# Variants of a minibinder against a stress-response A/B barrel protein

The target was a stress-response A/B barrel domain-containing protein from Pseudomonadota.

Target sequence: MIRHIVLFRLKDEFNGMNKAEILSRIQHNVNHMREAISSIQHIEVCTHQQDVTAVFNADDLCVLADFATQEDYHHYFHHPVHRDAAGFAAEVSSSVHAITYETIDYQAMAHQVKE

Starting binder sequence: SEREELKRSLLERFRKVGRKVEEEGEDLDEETREEFFSALREIAENGLSDVVFKFLDEFAGKRRVIRAVAKVLASEPNFGVLAIMAAAYLQ

All structures and outcomes described here were computed, and no affinity was measured.

1. The changes G47N and V81H, made together in the starting binder (the initial template), sharply decreased predicted affinity. Binder V81, in helix 5, had rested against target F8, A86, A89, A90 and V96, whereas loop residue G47 only grazed target E91. The variant could not be placed reliably on the target. A polar histidine probably suited that nonpolar patch poorly, although the two changes were not separated.

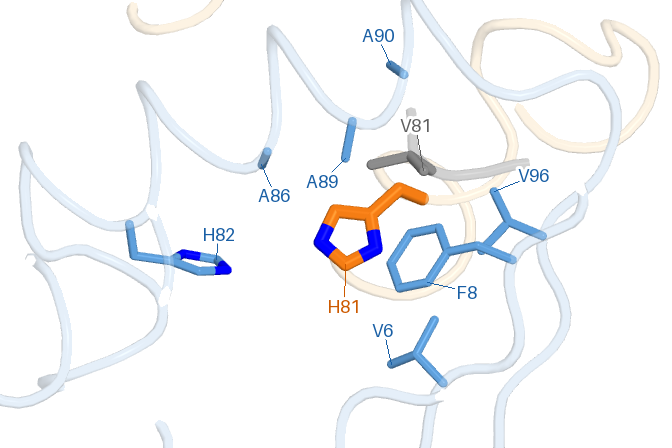
Binder change V81H, with the old side chain in gray, the new one in orange and target residues including F8, A86, A90 and V96 in blue. Dashes in these pictures mark polar contacts in a single prediction; only those that persist from model to model count as bonds in the text.

2. A88L was predicted to be strongly deleterious. In the template, A88 of helix 5 lay against target F77, but no dependable binding arrangement emerged with leucine. The helix may approach the aromatic ring too closely here to accommodate a larger side chain.

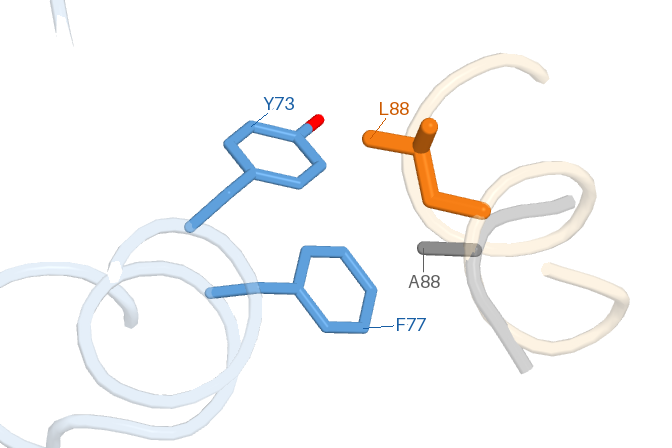
Binder change A88L beside target Y73 and F77.

3. With N78A and I84M, predicted binding was much stronger. Binder loop residue 78 lost its backbone hydrogen bond to target S94, while residue 84 in helix 5 kept target F77 and A98 and exchanged V96 for V6. Elsewhere, binder P77 gained a backbone hydrogen bond to target V96, and binder S49 gained hydrogen bonds to target G87 and E91. Methionine's reach and a resettled loop may both have contributed. This variant became the template.

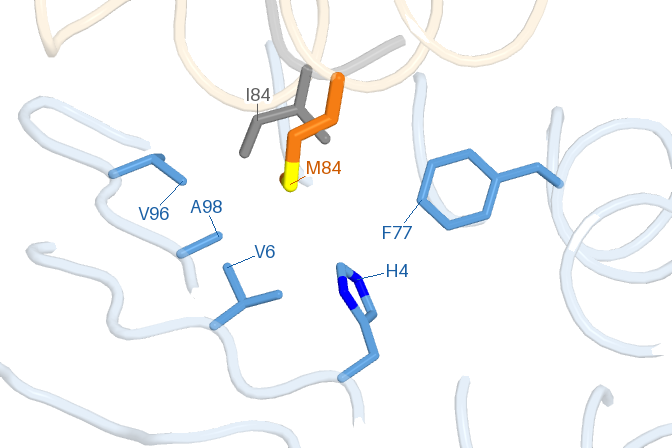
Binder change I84M among target V6, F77, V96 and A98.

4. Combining M85L with Q91F was expected to reduce affinity greatly. In helix 5, leucine preserved the contacts of binder M85 with target F77 and A86 but not H82. At the binder's C terminus, a hydrogen bond to target Q70 gave way to phenylalanine lying against target H74. Either change could have been responsible, and neither was kept.

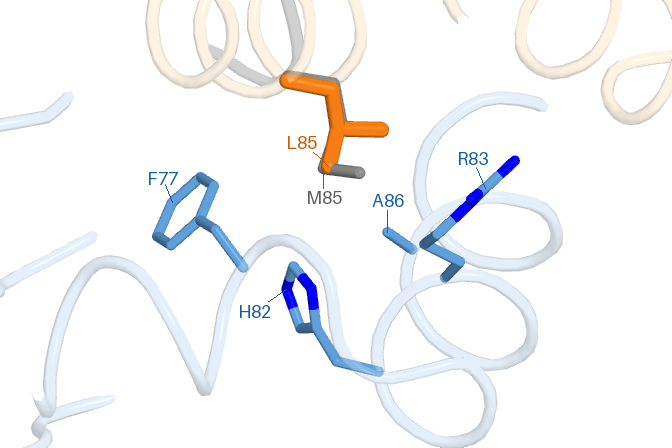
Binder change M85L with target F77, H82, R83 and A86.

5. F53W increased predicted affinity and was carried forward. From binder helix 3, phenylalanine had contacted target R83, A86 and G87. Tryptophan remained against R83 and A86 and added a hydrogen bond to the R83 backbone. Its indole ring offers a donor that phenylalanine lacks while preserving an aromatic face, which plausibly explains the gain.

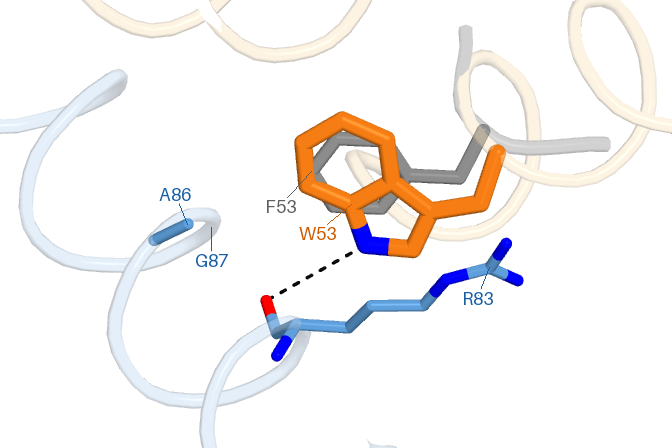
Binder change F53W next to target R83, A86 and G87.

6. The reversion M84I made predicted binding much weaker. Isoleucine still met target F77 and A98 but no longer reached V6 on the target's sheet. This single change showed that binder M84 mattered in the current template, probably because a long, unbranched side chain extends where a β-branched one cannot.

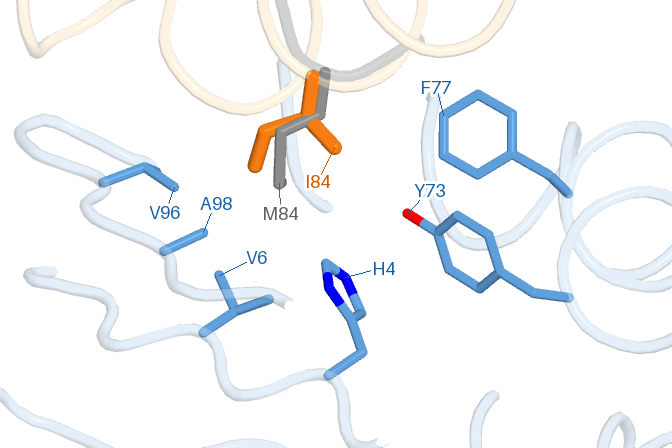
Binder change M84I with target residues including V6, F77 and A98.

7. Predicted affinity fell steeply when G80Y was paired with M84T. Binder G80, in helix 5, had only brushed target V96, while M84 had engaged target V6, F77 and A98. The modelled complex was too uncertain for new contacts to be assigned. Threonine presumably lacked methionine's reach, but crowding by the tyrosine may also have contributed.

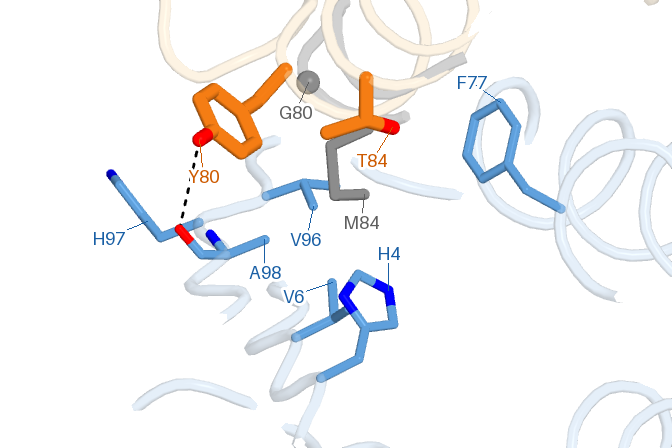
Binder changes G80Y and M84T near target V6, F77, V96 and A98.

8. A78L was predicted to be deleterious. Alanine in this binder loop had sat against target S94, whereas leucine made only glancing contacts with target K11, A90, S93 and S94. Binder P77 lost its backbone hydrogen bond to target V96, and binder S49 lost packing against target G87 and a hydrogen bond to E91. The added bulk may have displaced neighboring parts of the interface.

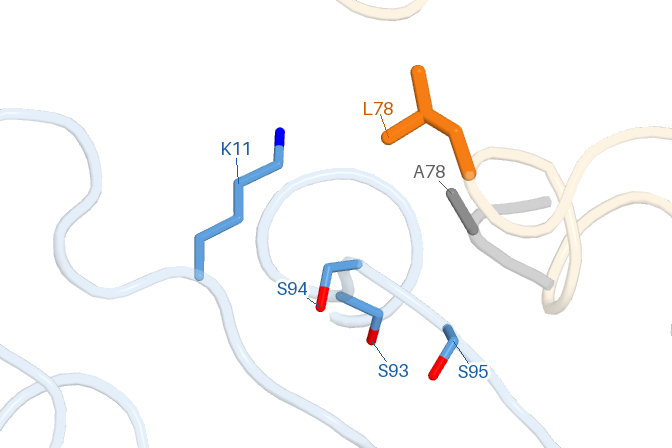
Binder change A78L alongside target K11, S93, S94 and S95.

9. L82Y was expected to enhance affinity, and it entered the template. Both side chains leaned on target A90 from binder helix 5, so the differences lay elsewhere. Binder A44 gained contact with target E91, binder W53 traded target A86 for F77, and binder M85 lost target H82 and A86. The larger ring may have adjusted how the binder sat, but the contacts did not clearly explain the gain.

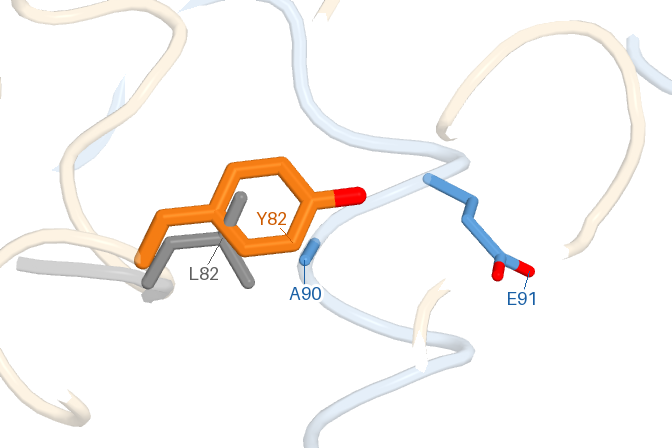
Binder change L82Y with target A90 and E91.

10. A44K left predicted affinity essentially unchanged and was not adopted. Alanine in binder helix 2 had touched target E91; lysine instead formed hydrogen bonds to the backbone of target A90 and S93, and binder S49 gained packing against E91. The cost of ordering and partly desolvating a lysine may have offset the new bonds.

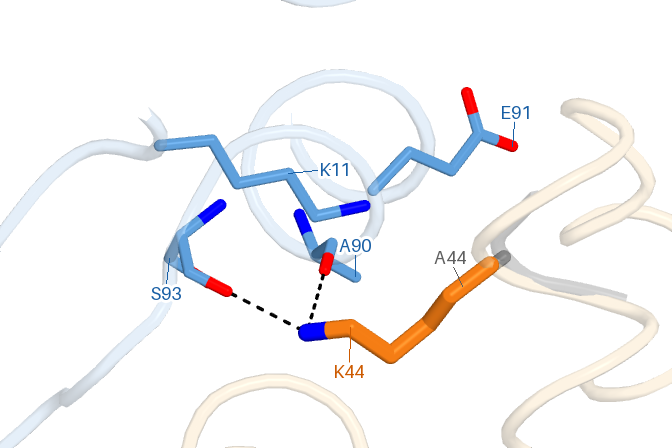
Binder change A44K near target K11, A90, E91 and S93.

11. For V81W together with M84S, predicted binding was far weaker. Tryptophan retained valine's contacts with target A86, A89, A90 and V96, reached V6 and formed a hydrogen bond to the A86 backbone. Serine, however, lost target V6 and scarcely met F77 and A98. The hydrogen bonds from binder P77 to target V96 and from binder Q91 to target Q70 also disappeared. Removal of methionine was a likely cause, given variant 6, although the bulky tryptophan could have added to the loss.

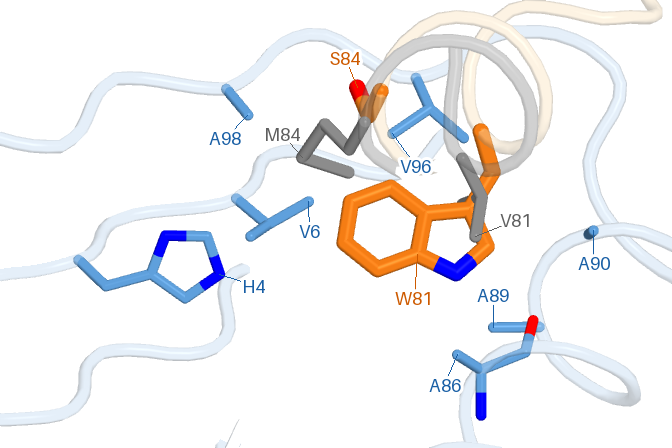
Binder changes V81W and M84S among target V6, A86, A90, V96 and A98.

12. V81M was predicted to be neutral, and the template kept valine. Methionine maintained contact with target A86, A90 and V96 and exchanged A89 for F8. This nonpolar patch between the target's helix and sheet appeared to accept either hydrophobic side chain, with no advantage for extra length.

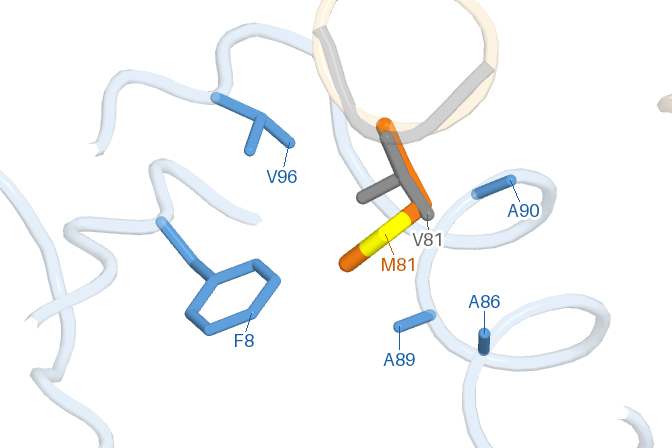
Binder change V81M amid target F8, A86, A89, A90 and V96.

13. With L48Y, predicted binding stayed about the same, so leucine was retained. This residue of binder helix 3 formed a hydrogen bond to target E91 through its backbone in both models. Such a bond needs no particular side chain, which probably accounts for the tolerance.

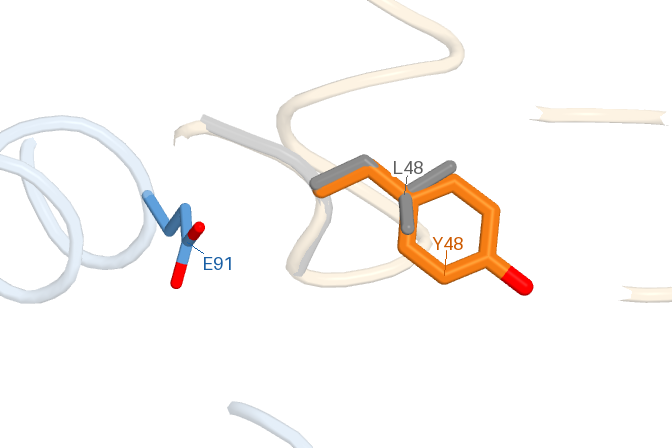
Binder change L48Y beside target E91.

14. Q91M had no appreciable effect on predicted affinity and was set aside. The binder's terminal residue gave up its hydrogen bond to target Q70 and lay against target Y73 instead. The two interactions may have been of similar value, or both may have counted for little at a mobile chain end.

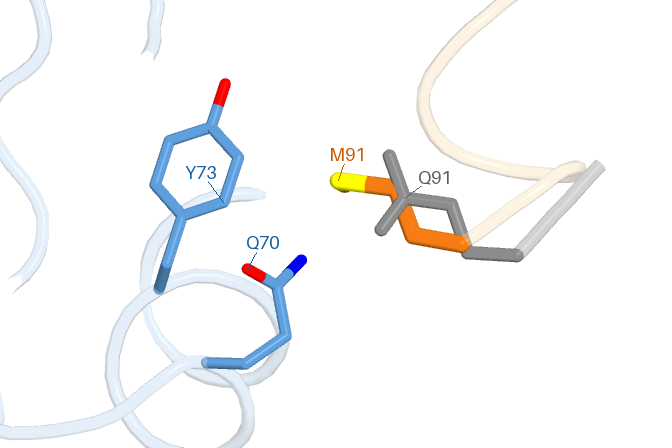
Binder change Q91M with target Q70 and Y73.

15. A44I was expected neither to enhance nor to reduce affinity. Isoleucine added target F14 to alanine's contact with E91. A backbone hydrogen bond between binder A78 and target S94 replaced that between binder P77 and target V96. Binder M84 also gained target V96, while binder V81 lost target A86 and A89. These exchanges apparently balanced, and alanine stayed in the template.

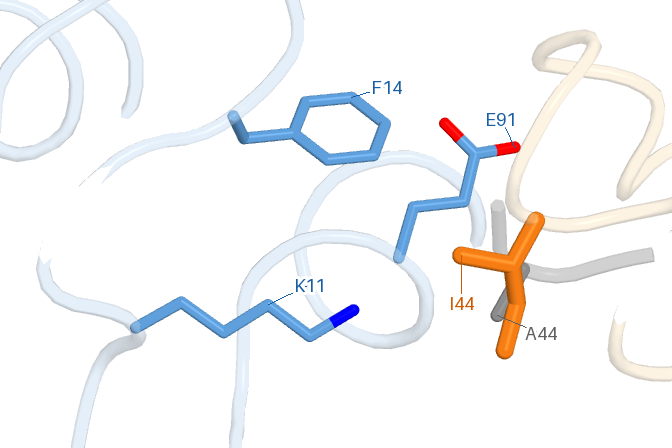
Binder change A44I near target K11, F14 and E91.

16. Predicted affinity was largely unaffected by Q91Y, which was not retained. Tyrosine lost glutamine's hydrogen bond and only skimmed target Q70 and H74, while binder S49 gained packing against target E91. Together with variant 14, this suggested that the Q70 bond was dispensable. It also pointed toward M85L as the cause of the loss in variant 4, although that change was never tested alone.

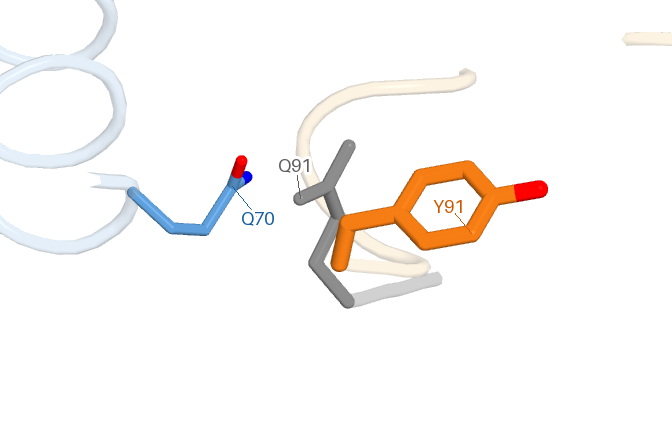
Binder change Q91Y next to target Q70.

The best design overall was variant 9, which carried F53W, N78A, L82Y and I84M. Its interface was modelled with confidence, and its predicted binding was much stronger than that of the starting binder.

Final binder sequence: SEREELKRSLLERFRKVGRKVEEEGEDLDEETREEFFSALREIAENGLSDVVWKFLDEFAGKRRVIRAVAKVLASEPAFGVYAMMAAAYLQ

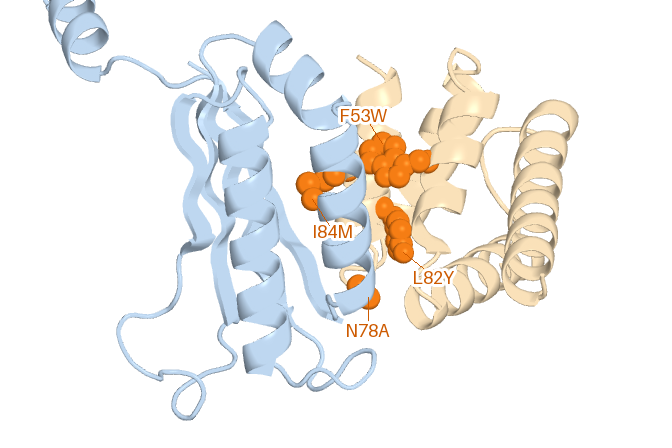
The final complex, with the target in pale blue, the binder in pale orange and side chains that differ from the start as orange spheres.

The predictions favored a binder whose helix 5 covers the nonpolar surface formed by target V6, F77, A86, A89, A90, V96 and A98. Binder position 84 did best with methionine, which reached V6, and position 81 accepted valine or methionine. Tyrosine was preferred over leucine at 82, and a small alanine at 88 suited the close approach to target F77. In helix 3, tryptophan at 53 combined aromatic packing with a hydrogen bond to the target backbone.

Polar contacts surrounded this core: binder D57 formed a salt bridge and Y89 a hydrogen bond with target R83, binder S49 bonded to target G87 and E91, and binder P77 paired with the backbone of target V96. These four binder positions were not varied, so their individual importance remained untested.

The predictions disfavored isoleucine at binder position 84 and leucine in place of alanine at 78 or 88. Small polar residues at 84, histidine or tryptophan at 81, tyrosine at 80 and leucine at 85 also warrant caution, although each was tested only alongside another change. Single changes at 44, 48 and 91 were tolerated but brought no predicted benefit, even when they added contacts.